The target is a bacterial GCN5 family acetyltransferase.

Target sequence: MEWRKDGFMISDERARVKIDTVAHLLAGTHWGYRRPRPVVEKLVENSFCFSLFRNNEQVGFARVVTDHTVFSWLSDLVITPELRGRGLGRWLLQCILNHPAVSGAQFVLQTRDAHHLYESFGFQRSDKFMTRPGSNPKPPGPPESVHPDTSL

Starting minibinder: SLEGMTKAERNFLLGGVTPKDVQDYKDFVRELFEHLKEFKKDHPKLSKKQKKLIKKINKLLKQMIKAAEDADIDEYDDLKDKFDVAFSKAVHA

Predicted starting complex, target first:
């Protein structure tokens, strides 16, 4: 599927994901700056990916780990810094949450400081989820969505 | 009366930001300081541009602590956006 707005385009096609560009976008974030390219390749391969483009340049990314039925986990939502504050992150999030492949599933995410943004999309805080640290003892922890364009 | 209340107390009463939220924001900013420390360790030969950006990042993180203590979500979000831009520039410089 493809969505267009104001010279921007969102695609759900994995073949459109530009791995080097995604690695670059994530490397500029505090949660993704230590991810080598082979790790990014594996994340893209194992996720339902969304890419944001401006004139064939990938300027945003997000991924959903999903069984397409009951569970979806949103992660790595990122917009290139120079384009933040324009509603692009909110638009990307809206396209994801309304996508027919994932819209029927429970959506979860982790956030450290974007609770108000996600609450505006109908997310609710829950005390029913438990986490177990990965083999790395330090942050970044699990990948999480951090930077929609309006509040982060 | 809201007189004599801190900014954090007023925001708690009016906006639903809890004392736990304030502590969580402060803890997250401390983790961002650790990320900056790790970046500096990984890049012992910093350019002049990177040194300026790191100085700006340190200032932004201190301001974010203050905004979190005040439960000023709008100011915190504005500062976080500036942090993200500056951190991205430092990584890619």
């Amino acid at each position: 599927m493809e969505w267009r707005k104001d010279g921007f385009m969102i695609s759900d096609e994995r073949a459109r994901v530009k791995i080097d560009t995604v690695a670059h976008l994530l490397a500029g974030t505090h949660w993704g700056y230590r991810r080598p390219r082979p790790v990014v390749e594996k994340l893209v391969e194992n996720s339902f990916c969304f890419s944001l483009f401006r004139n064939n340049e990938q300027v945003g990314f997000a991924r959903v780990v999903t069984d397409h039925t009951v569970f979806s986990w949103l992660s790595d939502l990122v917009i290139t810094p120079e384009l933040r504050g324009r509603g692009l992150g909110r638009w990307l999030l809206q396209c994801i949450l309304n996508h027919p492949a994932v819209s029927g599933a429970q959506f979860v995410l982790q956030t450290r400081d974007a609770h108000h943004l996600y609450e505006s999309f109908g997310f609710q805080r829950s005390d029913k989820f438990m986490t177990r640290p990965g083999s790395n003892p330090k942050p970044p922890g699990p990948p999480e969505s951090v930077h929609p364009d309006t509040s982060l | 009366s809201l007189e004599g209340m801190t900014k954090a107390e007023r925001n708690f009463l009016l906006g639903g930001v809890t004392p736990k939220d304030v502590q969580d924001y402060k803890d997250f900013v401390r983790e961002l300081f650790e990320h900056l420390k790790e970046f500096k360790k990984d890049h012992p030969k910093l350019s002049k541009k990177q040194k300026k950006l790191i100085k700006k990042i340190n200032k932004l993180l201190k301001q974010m602590i203050k905004a979190a203590e005040d439960a000023d979500i709008d100011e915190y979000d504005d500062l976080k956006d500036k942090f993200d831009v500056a951190f991205s520039k430092a990584v890619h410089a």

All structures and outcomes here are a model's predictions, not measurements, and real binding may differ.

The first design made two substitutions in the binder, G to K at position 15 and D to N at position 77. G15 had no stable contact, and D77 grazed the target's D113. The predicted call: better, so this became the template. K15 stayed out of contact, N77 brushed the target's H147 and T150, and the binder's D81 gained a hydrogen bond to the backbone of target S151. Removing a negative charge near D113 may have helped, but neither substitution was tested alone.

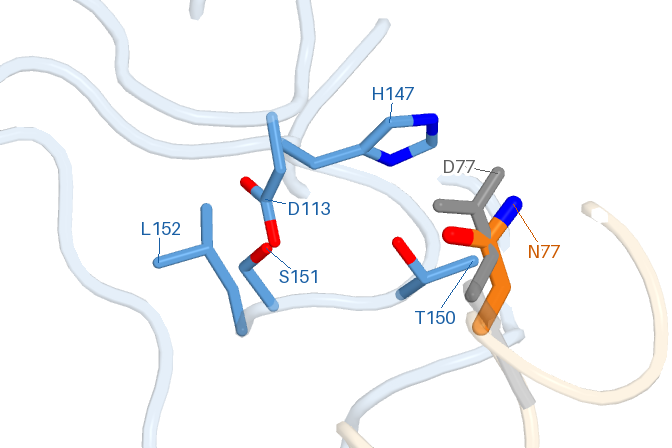
D to N at position 77 near target D113, H147, T150 and S151, with the old side chain gray, the new one orange and target residues blue. Only one of the repeated predictions is pictured each time, with dashes for its possible hydrogen bonds; only those that persist from model to model count as bonds in the text.

Next came D to E at position 24, where the aspartate lightly touched the target's R112. Compared with the template, this binder showed a loss of predicted affinity. It could not be placed confidently on the target, and the contacts don't explain why a slightly longer acid mattered.

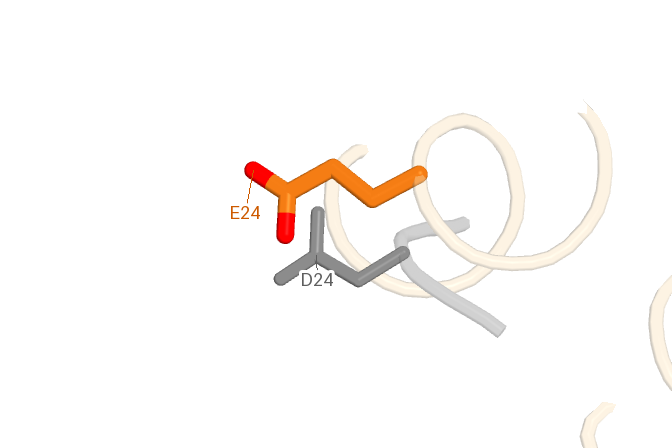
D to E at position 24, with no target residue close enough to draw.

Y to L at position 25 was paired with F to Y at position 39. Y25 had rested against the target's D113, and F39 had skimmed its Y33. For binding, the pair presumably made the design far inferior to the template. No reliable complex emerged. Losing the broad ring at 25 or adding a hydroxyl at 39 could have been responsible.

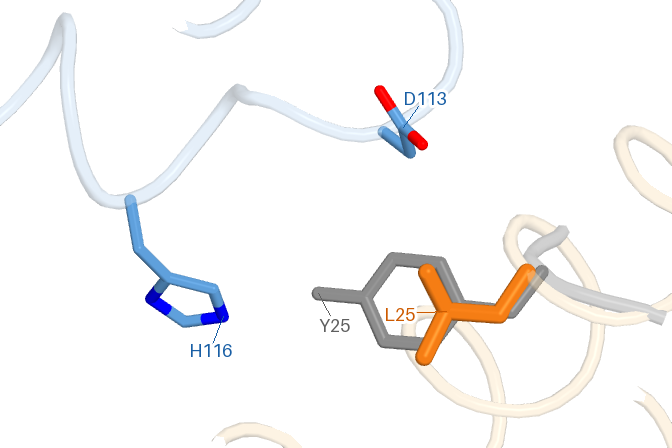
Y to L at position 25, overlaid on the template's pose, near target D113 and H116.

K to E at position 41 reversed the charge of a residue with no lasting target contact. It appeared to have essentially no effect on modelled binding, and the template was kept. E41 made no contact either. The bond from binder D81 to the target's S151 backbone disappeared, suggesting that it counted for little on its own.

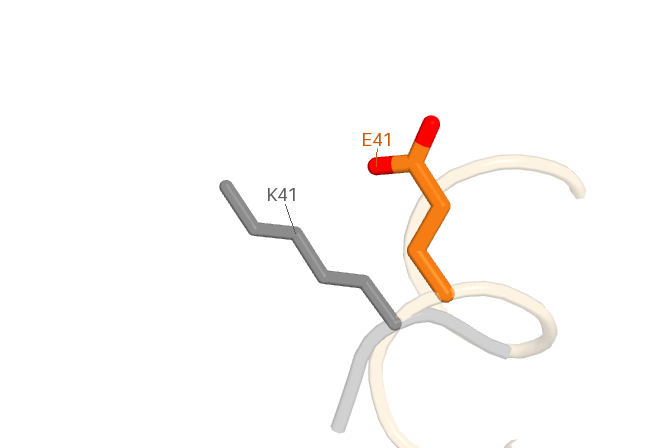
K to E at position 41, with no target residue within drawing range.

Another design combined Y to W at position 76 with K to A at position 80. Y76 had packed against and hydrogen-bonded to the target's D113, while K80 lay at the edge of its H30 and D113. Predicted binding versus the template: much weaker. The binding pose became uncertain. Tryptophan lacks tyrosine's hydroxyl and alanine removes a positive charge, so either could have made the binder a poorer partner for the acidic D113.

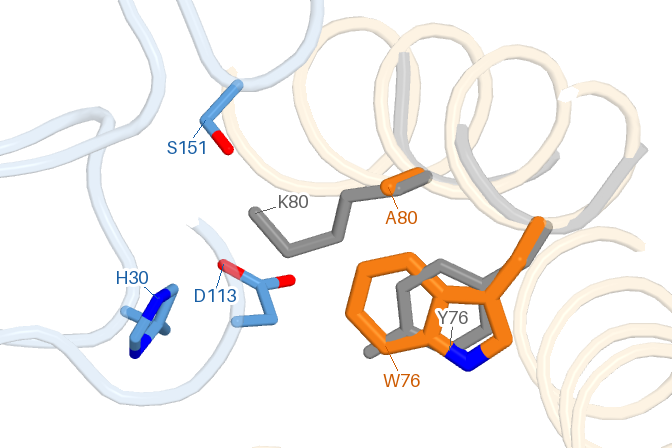
Y to W at position 76 and K to A at position 80, overlaid on the template's pose, near target H30, D113 and S151.

F to Y at position 87 altered a ring that lay against the target's T29, H30 and Y33. The computed call: far worse. The model found no convincing pose. Since only a hydroxyl was added, this spot probably lacked either the room or a hydrogen-bond partner for it.

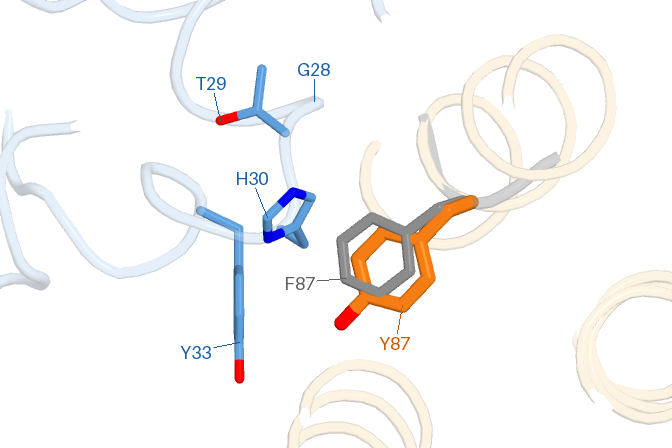
F to Y at position 87, overlaid on the template's pose, beside target G28, T29, H30 and Y33.

L to M at position 32 came with F to M at position 87. Both original residues had leaned on the target's H30, with F87 also covering T29 and Y33. Relative to the template, the binder showed a large drop in predicted affinity. Its placement was again unreliable. Flexible methionines may have been poor stand-ins for a branched leucine and a flat ring, though their effects could not be separated.

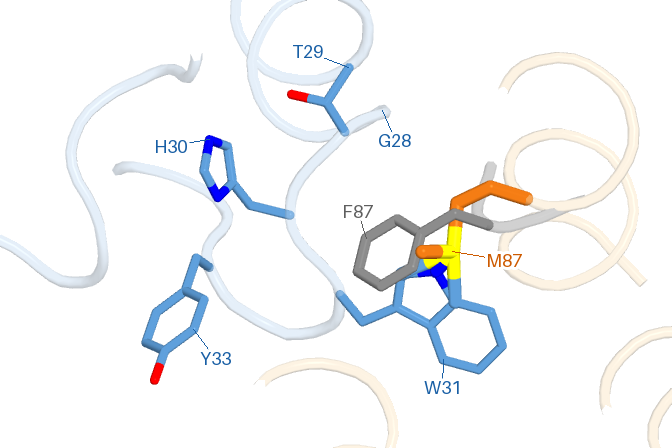
F to M at position 87, near target G28, T29, H30, W31 and Y33.

H to L at position 35 was tried with A to L at position 90. H35 had sat against the target's H30, and A90 had no regular contact. In terms of predicted binding, this design was far superior, and it became the template. L35 reached the target's H30, Y33 and P140, while L90 stayed off the interface. The binder's F87 and V91 picked up target G28 and A27 respectively, and its F83 loosened from H30. A nonpolar leucine plausibly suited the rings around position 35, although L90 may have contributed by stabilizing the binder's helix.

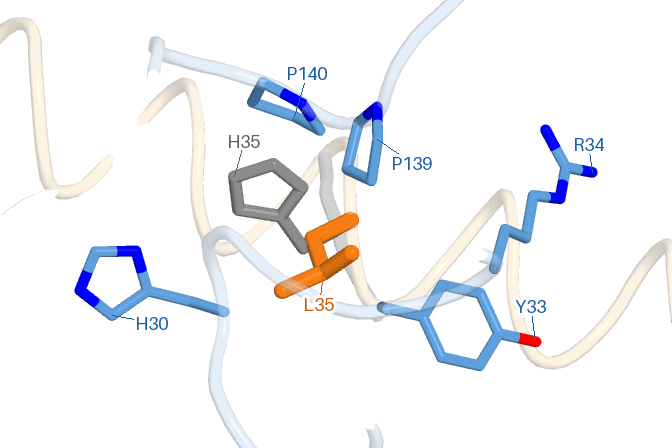
H to L at position 35, among target H30, Y33, R34, P139 and P140.

F to L at position 83 shrank a residue that now only grazed the target's H30. It appeared to impair predicted binding severely. No trustworthy pose remained. So slight a contact hardly explains that, and the ring may instead have braced the binder's own helices.

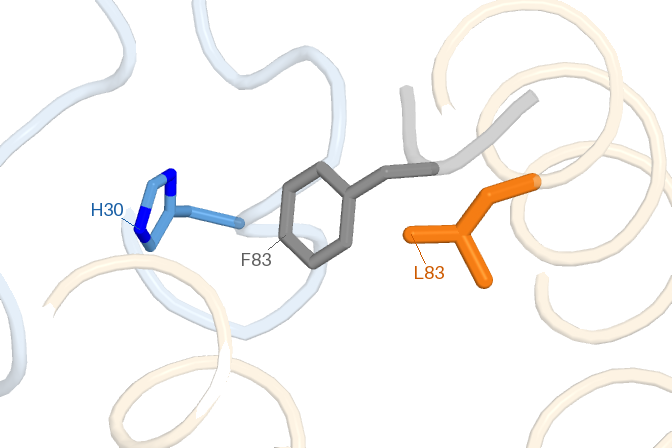
F to L at position 83, near target H30.

E to D at position 69 shortened a side chain in the binder's third helix that had no steady contact with the target. Expected binding against the template: stronger, and the substitution was carried forward. D69 also made no contact, but the binder's F28 now met target S145, N77 packed against H147, and K80 hydrogen-bonded to the S145 backbone. The effect was presumably indirect, and the contacts don't show how it arose.

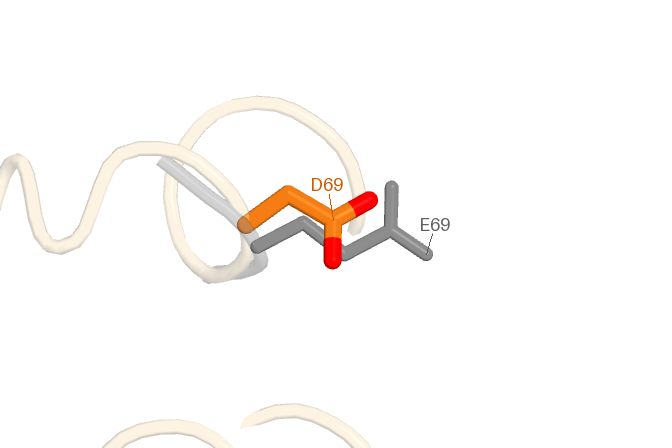
E to D at position 69, with no target residue near enough to show.

Y to W at position 25 was combined with V to S at position 91. Y25 had contacted the target's D113, and V91 its G28 and Y33. The predicted call: much worse. W25 still lay on D113, while S91 traded valine's packing for a hydrogen bond to the target's A27 backbone. New contacts formed with target H116, but those with S145 and P81 were lost. The polar bond may not have repaid the lost nonpolar packing, or the larger ring may have shifted the binder.

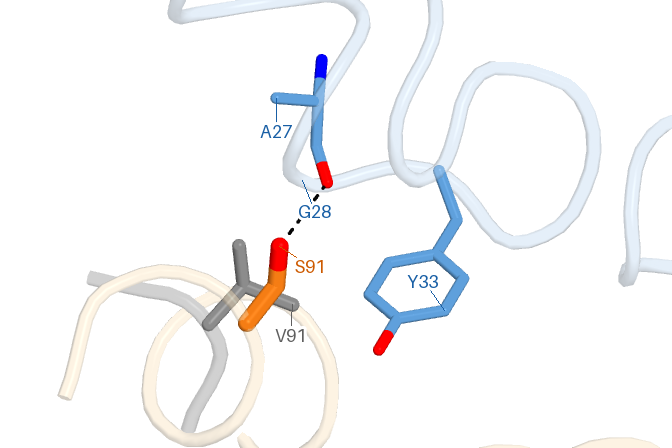
V to S at position 91, near target A27, G28 and Y33.

L to F at position 35 accompanied K to A at position 66. L35 had by now nestled among the target's H30, Y33, P140, G141 and P142, whereas K66 had no stable contact. Next to the template, this binder lost much of its predicted affinity. F35 missed H30 and P140, and the binder's F28 let go of target S145, as E31 and L32 did of P142. New salt bridges to the target's D113 and R84 did not compensate. The ring was perhaps too bulky, though A66 could share the blame.

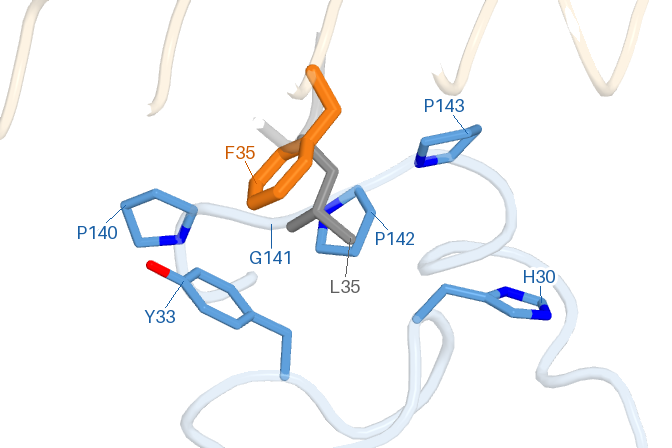
L to F at position 35, near target H30, Y33 and P140 through P143.

D to E at position 27 went in with L to Y at position 35. D27 had brushed the target's R112, and L35 occupied the same niche as before. For binding, these presumably left the design well below the template. E27 still just reached R112, but Y35 kept only H30 and P140, and neighboring binder residues lost target P142 and S145. That again suggested an aromatic ring fitted poorly, though the substitution was not isolated.

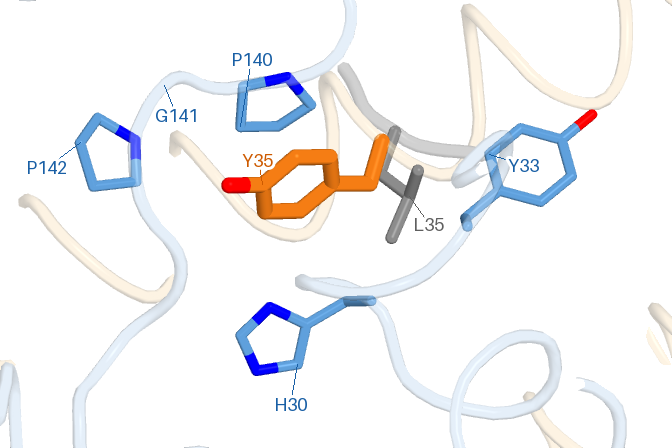
L to Y at position 35, near target H30, Y33 and P140 through P142.

V to I at position 91 enlarged a side chain resting on the target's G28 and Y33. It appeared to weaken modelled binding. I91 kept both partners, and the binder's I73 gained target H116, so the contacts don't account for the decline. Together with the serine variant, it hinted that valine's size and nonpolar character both mattered.

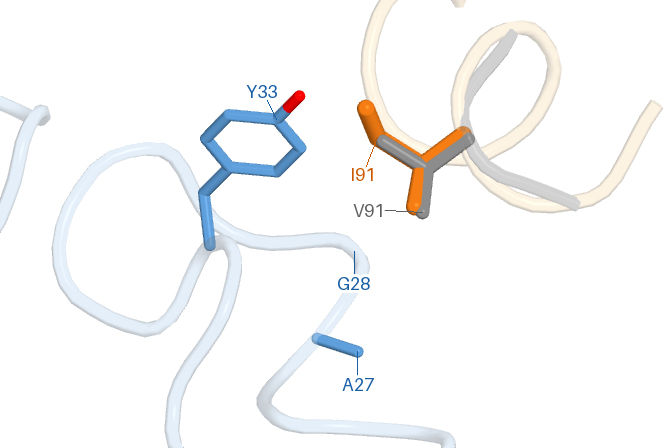
V to I at position 91, beside target A27, G28 and Y33.

V to T at position 17 was joined by L to M at position 35. V17, in a binder loop, had skimmed the target's H116, and L35 lay between its H30, Y33 and P140 to P142. Predicted binding versus the template: far weaker. T17 made no steady contact, and M35 kept all of leucine's partners except P142. The binder's K80 formed a salt bridge with target D113, but the hold on S145 and H147 slipped. Leucine's compact, branched shape may have mattered beyond its hydrophobicity, although T17 could also have hurt.

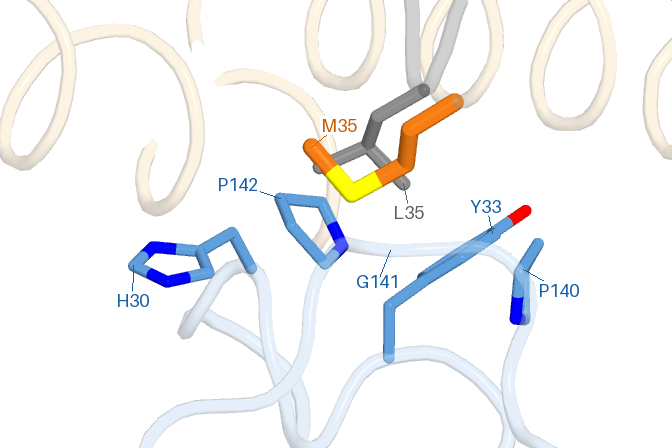
L to M at position 35, near target H30, Y33 and P140 through P142.

F to L at position 28 was paired with F to E at position 87. F28 had spanned the target's H30, R112, D113, P142 and S145, and F87 had covered G28, T29, H30 and Y33. The computed call: far worse. The model could not settle on a pose. Both aromatic faces were gone and a charge had entered a packed site, and either might have been enough.

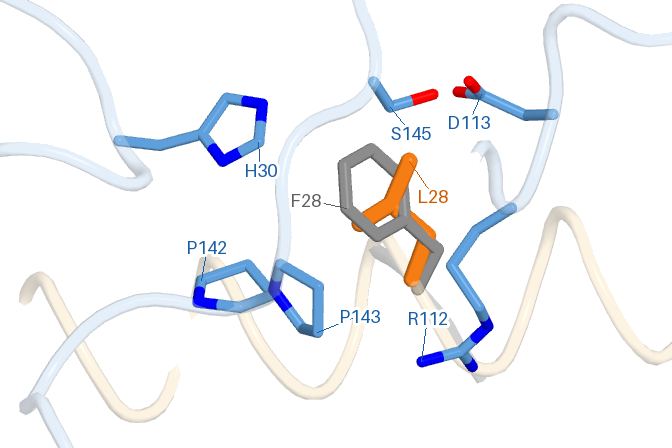
F to L at position 28, overlaid on the template's pose, near target H30, R112, D113, P142, P143 and S145.

The best design overall was the template carrying K15, L35, D69, N77 and L90. It had a confidently modelled interface and far better predicted binding than the start.

Final sequence: SLEGMTKAERNFLLKGVTPKDVQDYKDFVRELFELLKEFKKDHPKLSKKQKKLIKKINKLLKQMIKAADDADIDEYNDLKDKFDVAFSKLVHA

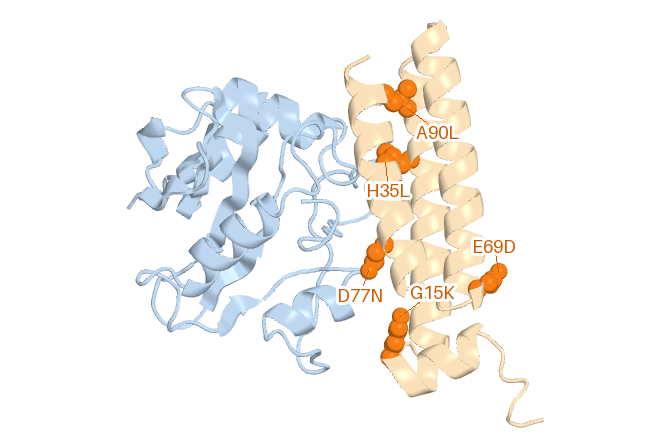
The final complex, with the target pale blue, the binder pale orange and side chains that differ from the start as orange spheres.

Against this target, the predictions favor nonpolar side chains from the binder's second and fourth helices around the target's H30 and Y33: phenylalanine at 28 and 87, leucine at 32 and 35, and valine at 91, supported by F83. They also favor keeping Y25 and Y76 against the target's D113, and retaining contact with its P140 to S151 stretch through binder positions 28, 31, 32, 35, 77, 80 and 81. In the final model, the binder's acidic D21 paired with target R125, E31 with R112, and E38 and D42 with R34, though these were never varied.

The predictions disfavor a hydroxyl at 87, leucine at 83, isoleucine at 91 and glutamate at 24. With less certainty, because they came in pairs, they also disfavor aromatics or methionine at 35, serine at 91, and replacing the rings at 25, 28, 76 or 87. Extra salt bridges did not rescue designs that lost close packing.